The site considered here, on the protein component of bacterial ribonuclease P, poses a mixed chemical problem: nonpolar strand residues lie among flexible, positively charged lysines, and a binder must accommodate both. The binder is a 126-residue nanobody. All structures and binding outcomes described here are computational predictions, not measurements.

Target sequence: MLPRGNRLTSKRDFERVKQKGTLFNKGSIGLSVYNRGDQKPTRVGIIVSLKVSKKAVDRNKIKRMIRESIRRKLDSFKKGYDIVFLTKTSIIDKDSKSVDGNIANLLERGGLVEK

Starting nanobody: QVQLVESGGGLVQPGGSLRLSCAASGSNFDDIAMGWYRQAPGKQRELVAHINVFGYPAYADSVKGRFTISRDNAKNTVYLQMNSLKPEDTAVYYCNEVRLRTLFNISGVRPGVGSWGQGTQVTVSS

Co-folded model of the target and the binder:
């Protein structure tokens, strides 16, 4: 689990990131990045659609895989962003190593991490 | 390098429905955001709906609530379900790539890839 201060939770805030955030893609993952313009902790949301799998257990496994990758990088995050990870349907077939590499790429291109 | 073939057009009465299909070939369809455009006689081609690589749709105000865009990546196909059709929807309909800056918003008015297909005529007339 991510720390509570790093969780994007409200529907309104998710929609703001989805509507206004800058979009980056790598492999089966996308990242939408919204700059809040403040100095509060960056908050992270993860969306795995029903199109990836109708089984909640599958979607939760994918969310956990993404959360663990983010948790390992959290100390290097810049403050002041709301970000949402999104998945293509092809993520059902991807392993945690490839997902981790794609997340690192997205965080760098999105300007979320130091160096 | 993407070849696009539109189908499903026809003549329909006001209030009717049609389902358009767009078959794409030659490219990695899973990585391409797609849109439906239309061009009425004497008017410029306009984007009416698009769907990003994650399956999130967006619509022009003139078609919201009546049209539904969807994609099937296994079949390399994009669909446009058109309900409650009006005479104003009469046009040749085309599919093409869209380039997105945000999850929903395009980065320009032009499609991201080369040639247009032949399109499919939709005529809404009593």
């Amino acid at each position: 689990m991510l720390p509570r201060g790093n969780r994007l939770t409200s529907k309104r805030d998710f929609e703001r990131v989805k509507q206004k955030g800058t979009l980056f893609n790598k492999g089966s993952i996308g990242l939408s990045v919204y700059n809040r313009g403040d100095q509060k902790p960056t908050r992270v949301g993860i969306i795995v659609s029903l199109k990836v799998s109708k089984k909640a257990v599958d979607r939760n496994k994918i969310k956990r895989m993404i959360r663990e990758s983010i948790r390992r990088k959290l100390d290097s995050f810049k403050k002041g962003y709301d970000i949402v990870f999104l998945t293509k349907t092809s993520i059902i077939d991807k392993d945690s190593k490839s997902v981790d590499g794609n997340i690192a790429n997205l965080l760098e291109r999105g300007g979320l991490v130091e160096k | 390098q993407v070849q696009l073939v539109e189908s499903g057009g026809g003549l329909v009465q006001p209030g009717g429905s049609l389902r358009l299909s767009c078959a794409a070939s030659g490219s990695n369809f899973d990585d391409i955001a797609m849109g439906w455009y239309r061009q009425a006689p004497g008017k410029q081609r306009e984007l009416v709906a698009h769907i990003n690589v994650f399956g999130y749709p967006a619509y022009a105000d003139s078609v919201k609530g009546r049209f539904t865009i969807s994609r099937d990546n296994a079949k390399n196909t994009v669909y446009l379900q058109m309900n409650s059709l009006k005479p104003e929807d009469t046009a040749v309909y085309y599919c093409n790539e869209v380039r997105l800056r945000t999850l929903f918003n395009i980065s320009g008015v032009r499609p991201g890839v080369g040639s247009w297909g032949q399109g499919t005529q939709v005529t809404v007339s009593s």

Numbering is sequential along each chain, not by an antibody scheme. Initially, binder Asp31 in CDR1 forms a salt bridge with target Lys88. In CDR2, Phe54 and Tyr56 meet the strand surface around target Leu86, while CDR3 lies against target Lys18, Gln19 and Leu23. Each step mutates the best nanobody so far, called the parent sequence, and is compared with it. Mutations are carried forward only where stated.

Step 1 examines Asp31→Arg with Phe54→Pro. Predicted binding is greatly diminished, and no reliable complex is obtained. Arginine would bring a like charge toward target Lys88, while proline probably cannot cover the patch around target Asn25, Leu86 and Thr87 as the phenyl ring does.

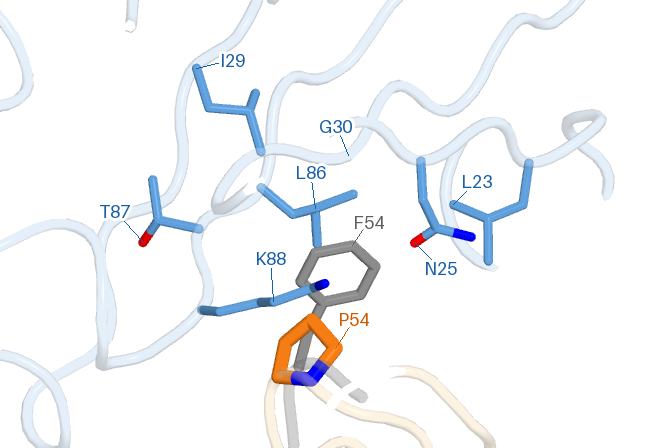
Phe54→Pro overlaid on the parent pose, with the old side chain gray, the new one orange, and target residues, including Asn25, Leu86 and Lys88, blue. These views use one predicted model apiece and draw its polar contacts as dashes; the text counts only contacts that most of the models share.

Step 2 makes two changes, Asp30→Met and Leu103→Tyr. The computed outcome is a steep decline, with the binding mode unresolved. Asp30 in CDR1 only grazes the target, whereas Leu103 in CDR3 sits among target Lys18, Leu23 and Leu86, where a larger, more polar ring may fit poorly.

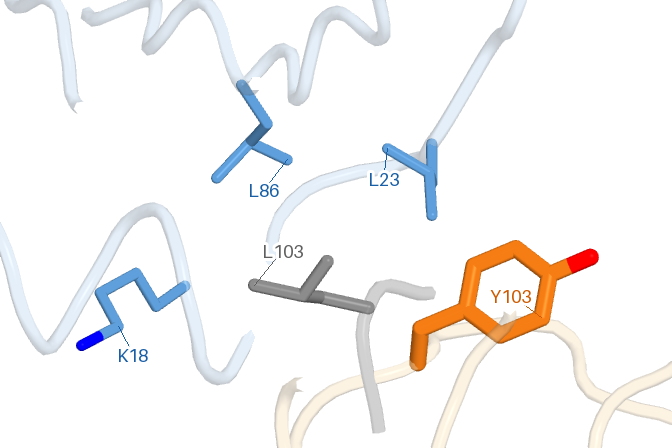
Leu103→Tyr beside target Lys18, Leu23 and Leu86.

In step 3, Asp31→Gln with Thr102→Leu is predicted to be strongly detrimental. The nanobody cannot be placed with confidence. Neutral glutamine forfeits the charge pairing with target Lys88, and leucine enlarges a CDR3 residue that only skims target Gln19 to Gly21 and Leu23; either could contribute.

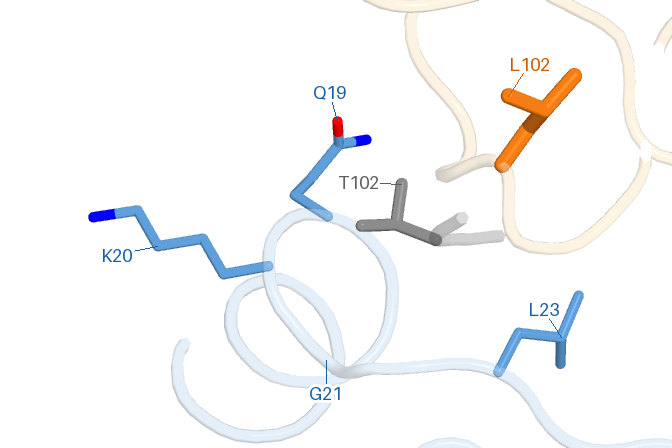
Thr102→Leu overlaid on the parent pose near target Gln19, Lys20, Gly21 and Leu23.

The step 4 mutant, Gly55→Asp with Val113→Pro, is expected to bind more avidly than the parent sequence. Asp55 in CDR2 forms a salt bridge with target Lys51, which glycine scarcely reaches, although binder Phe54 loses contact with target Leu23. Position 113 makes no lasting contact before or after, so the charge pair is the likelier, though unproven, explanation. Both mutations are carried forward.

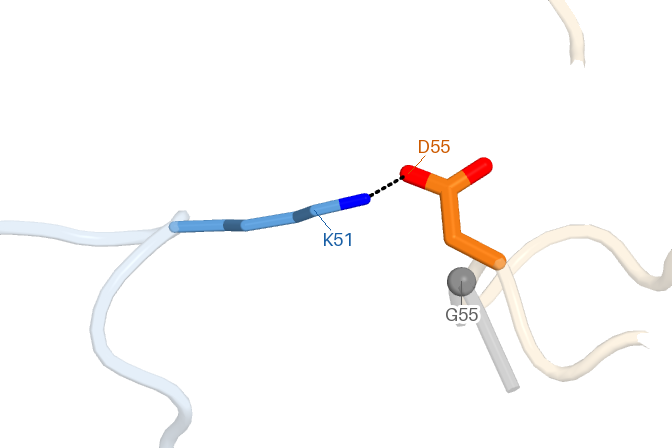
Gly55→Asp beside target Lys51.

Step 5 tests Asn52→Ile with Leu103→Phe. Modelled binding is sharply reduced. Position 52 in CDR2 remains marginal, but Phe103 keeps only target Lys18, giving up Leu23 and Leu86, which suggests a shape mismatch. New contacts from binder Tyr56 to target Ile47, and from the binder Phe104 backbone to target Lys18, do not compensate.

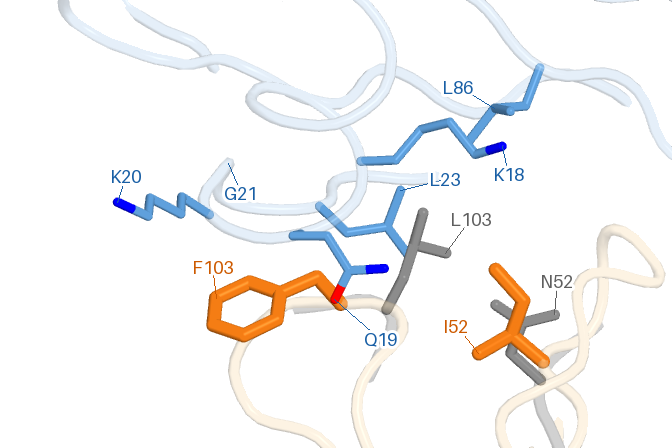
Leu103→Phe and Asn52→Ile with target residues including Lys18, Leu23 and Leu86.

Step 6 introduces Asp55→Glu and Tyr56→Trp. The predicted outcome is an improvement. The longer Glu55 retains the salt bridge and also lies against target Lys51. Trp56 extends from target Leu86 to Lys18 and Ile47, plausibly burying more nonpolar surface with its larger ring. Both mutations enter the parent sequence.

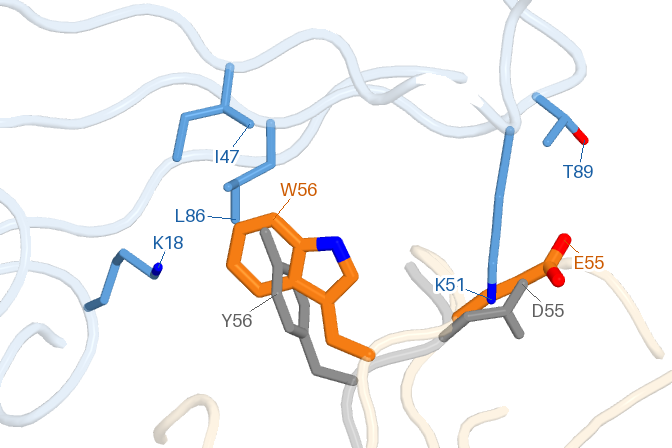
Tyr56→Trp and Asp55→Glu with target Lys18, Ile47, Lys51, Leu86 and Thr89.

In step 7, Phe54→Lys with Arg101→Asp is highly detrimental to computed binding, leaving no dependable pose. Lysine would put a charge where the ring covers target Ile29 and Leu86. Arg101 in CDR3 hydrogen-bonds to target Leu23 through the two backbones, so the effect of its charge reversal is less clear.

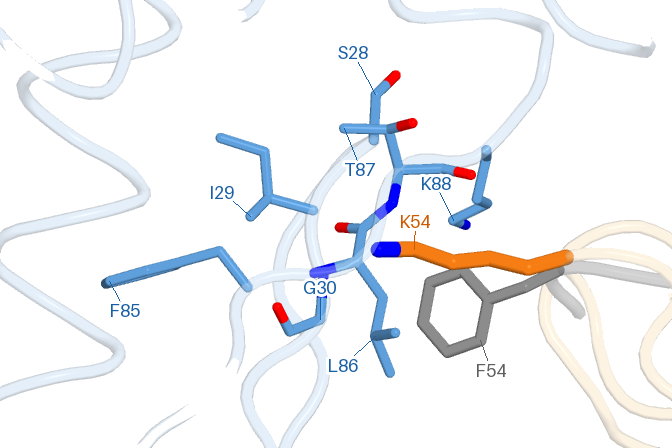
Phe54→Lys overlaid on the parent pose near target Ile29, Gly30, Leu86 and Lys88.

The step 8 mutant, Arg101→Leu with Leu103→Phe, is expected to bind much less avidly than the parent sequence. The backbone bond from position 101 disappears, and Phe103 retains only target Leu23. Again, the ring apparently fails to reproduce leucine's three-way packing.

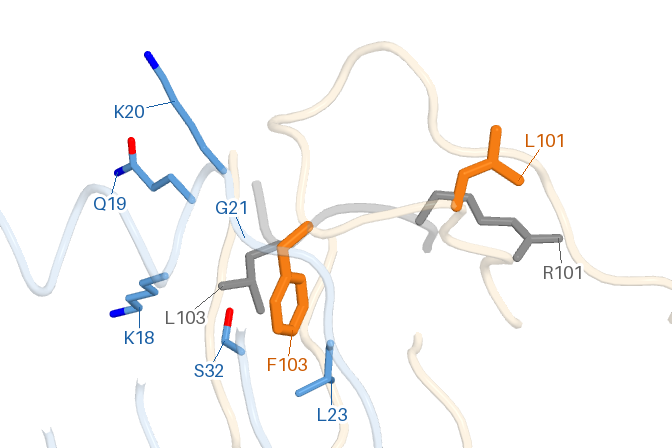
Leu103→Phe and Arg101→Leu near target Lys18, Leu23 and Ser32, with the parent overlaid on the new pose.

Step 9 examines Asp30→Tyr with Phe54→Asn. Predicted binding falls markedly, and the geometry is uncertain. Asp30 only brushes target Lys88, so the more evident cost is replacing the broadly packed Phe54 with a small polar amide.

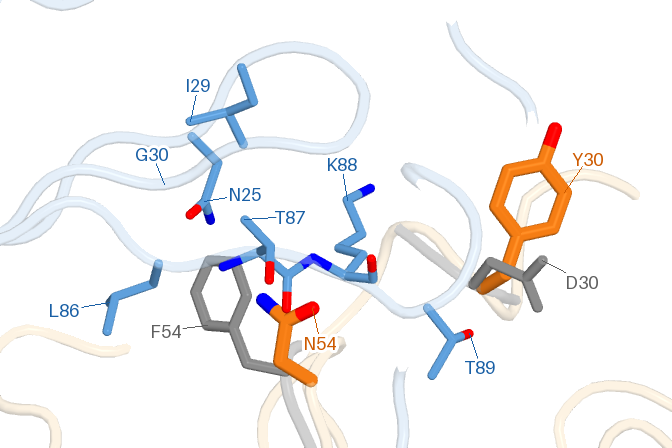
Phe54→Asn and Asp30→Tyr overlaid on the parent pose near target Asn25, Leu86, Lys88 and Thr89.

Step 10 brings Leu103→Lys and Asn105→Gly into CDR3. The modelled result is a large decline. Lys103 leaves the leucine's site and merely grazes target Gly21, perhaps because burying a charge is costly, and position 105 loses its faint contact with target Gln19. Binder Thr102 gains target Thr22, but binder Arg101 loses its backbone bond and Phe104 releases target Gln19.

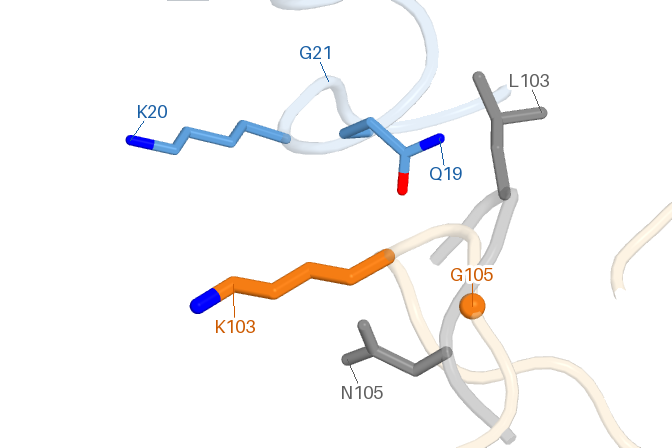
Leu103→Lys and Asn105→Gly near target Gln19, Lys20 and Gly21, with the parent overlaid on the new pose.

In step 11, Asp31→Tyr with Phe54→Tyr is predicted to be detrimental. Tyr31 rests on target Gly27 and Lys88 without a salt bridge. Tyr54 hydrogen-bonds to target Asn25 and the Gly30 backbone but loses Ile29. The new bonds may not repay the lost charge pair and the cost of desolvating a hydroxyl.

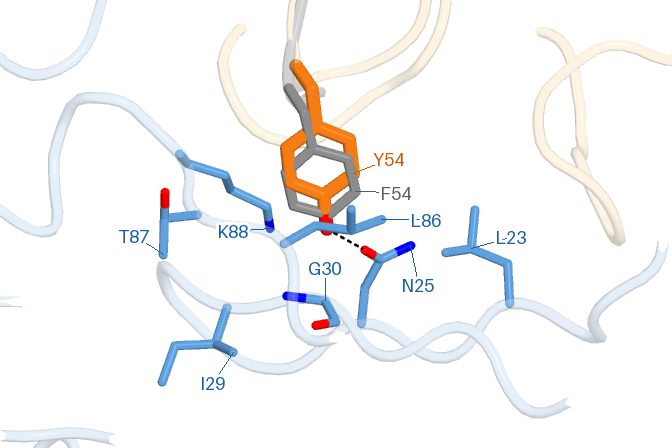
Phe54→Tyr among target residues including Asn25, Gly30, Leu86 and Lys88.

The step 12 mutant, Arg101→Met with Phe104→Val, is expected to bind less avidly than the parent sequence. Met101 keeps the backbone bond, Val104 still meets target Lys18 and Gln19, and binder Leu103 even gains contacts. The contacts therefore do not explain the decline.

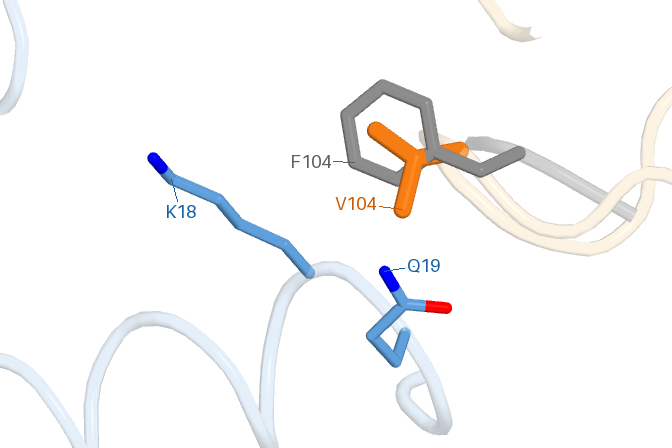
Phe104→Val beside target Lys18 and Gln19.

Step 13 tests Glu55→Lys with Leu103→Gln. Computed binding is severely weakened, and no trustworthy arrangement emerges. Lys55 would face target Lys51 with a like charge, and Gln103 would offer a polar amide to target Leu23 and Leu86.

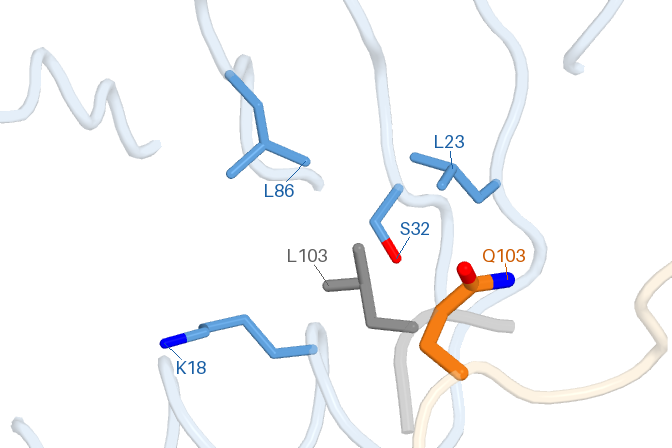
Leu103→Gln near target Lys18, Leu23, Ser32 and Leu86.

Step 14 applies Glu55→Asp and Arg101→Lys. The prediction is essentially no change, and the parent sequence stays. Asp55 preserves the packing and salt bridge with target Lys51, and Lys101 preserves the backbone bond, suggesting that either acid can serve at position 55.

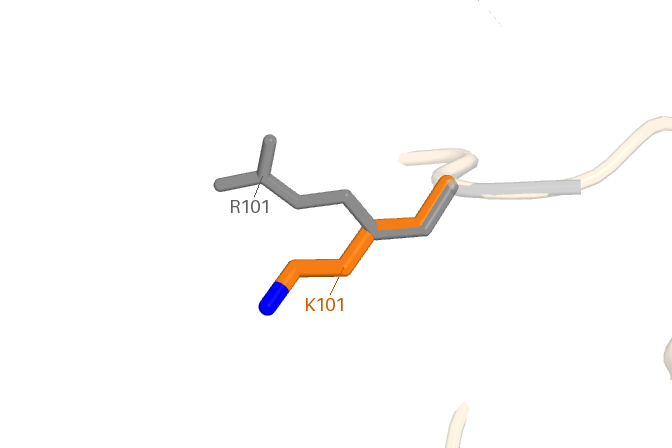
Arg101→Lys, with no target residue near enough to be drawn.

In step 15, Phe104→Gly with Asn105→Val is unfavorable for modelled binding. Gly104 trades packing against target Lys18 and Gln19 for a backbone bond to Gln19, while Val105 makes no persistent contact. Binder Thr102 gains target Lys20, but binder Leu103 loses target Leu86, possibly because the loop shifts.

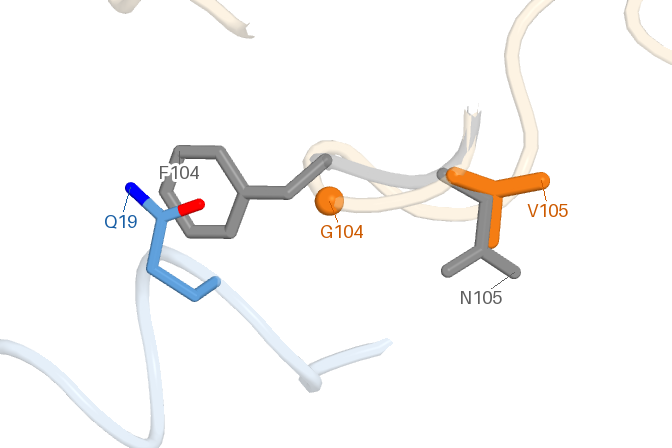
Phe104→Gly and Asn105→Val near target Gln19, with the parent overlaid on the new pose.

The step 16 mutant, Trp56→Gln with Arg101→Leu, is predicted to bind far less avidly than the parent sequence. Leu101 keeps the backbone bond this time. Gln56, however, loses target Ile47 and Leu86 and hardly reaches Lys18, consistent with a need for a broad aromatic surface.

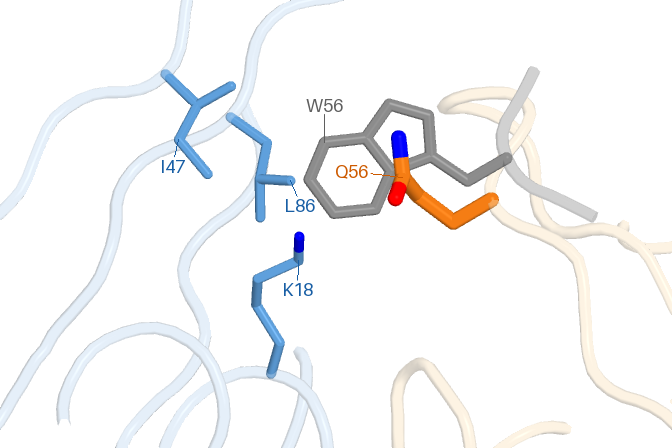
Trp56→Gln beside target Lys18, Ile47 and Leu86.

Step 17 examines Asp31→Tyr with Leu103→Trp. Predicted binding is greatly diminished, without a convincing pose. The acid that pairs with target Lys88 is removed, and an indole probably exceeds the space beside target Leu23 and Leu86.

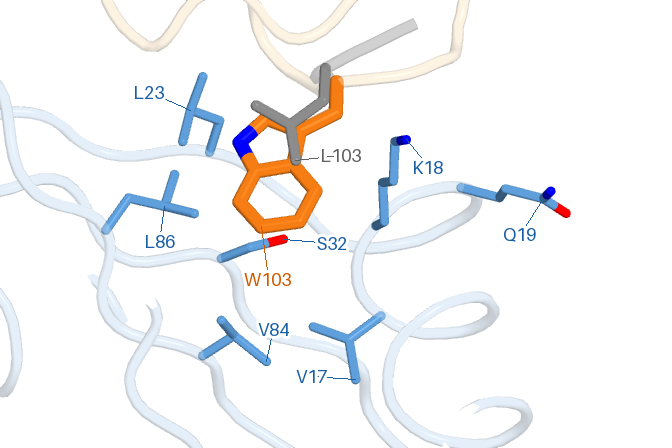
Leu103→Trp among target residues including Lys18, Leu23, Val84 and Leu86.

Step 18 introduces Val53→Tyr and Asn105→Ser. The computed outcome is an improvement, and both are retained. Tyr53 in CDR2 lies against target Lys88, as valine does, while Ser105 has no stable contact. Binder Asp31 exchanges its salt bridge for packing against target Lys88 and a hydrogen bond to Ser90. Binder Phe54 gains target Ile47 and releases Gly30 and Lys88. The benefit may come from this rearrangement, but cannot be assigned to either mutation alone.

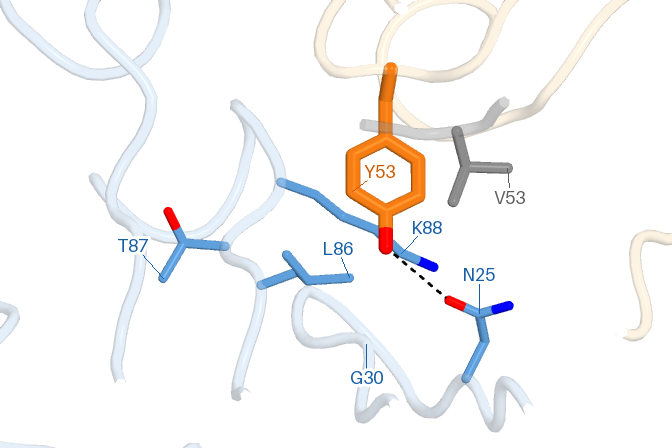
Val53→Tyr near target Asn25, Gly30, Leu86, Thr87 and Lys88.

The best design overall is that of step 18, which differs from the start by Val53→Tyr, Gly55→Glu, Tyr56→Trp, Asn105→Ser and Val113→Pro. It is predicted to bind far better than the starting nanobody, through a confidently modelled interface.

Final nanobody: QVQLVESGGGLVQPGGSLRLSCAASGSNFDDIAMGWYRQAPGKQRELVAHINYFEWPAYADSVKGRFTISRDNAKNTVYLQMNSLKPEDTAVYYCNEVRLRTLFSISGVRPGPGSWGQGTQVTVSS

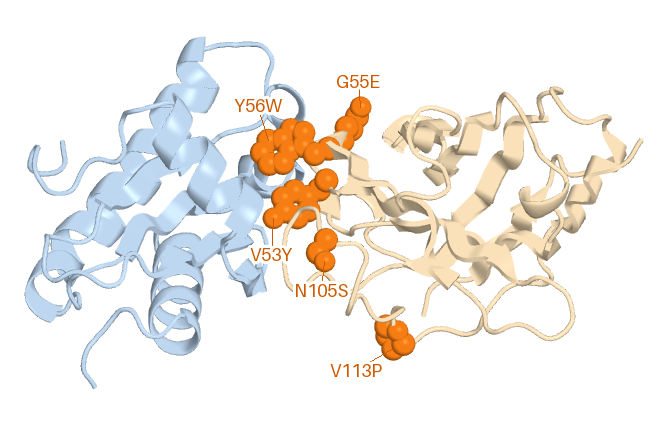
The final complex, with the target pale blue, the binder pale orange and side chains that differ from the start as orange spheres.

The predictions favor a nonpolar core of binder Phe54, Trp56 and Leu103 converging on target Leu86. Position 54 appears to suit an unsubstituted phenyl ring, 56 a large aromatic, and 103 a branched aliphatic side chain. Around this core, they favor an acid at 55 for target Lys51, Asp31 and Tyr53 beside target Lys88, and Phe104 against target Lys18 and Gln19. Position 101 supplies a backbone bond to target Leu23, with arginine or lysine apparently acceptable.

The predictions disfavor aromatic or polar replacements for Leu103, loss of the rings at 54, 56 or 104, removal of the acid at 31, and positive charges facing target Lys51 or Lys88. Because every step changes two residues, these preferences for individual positions remain inferences.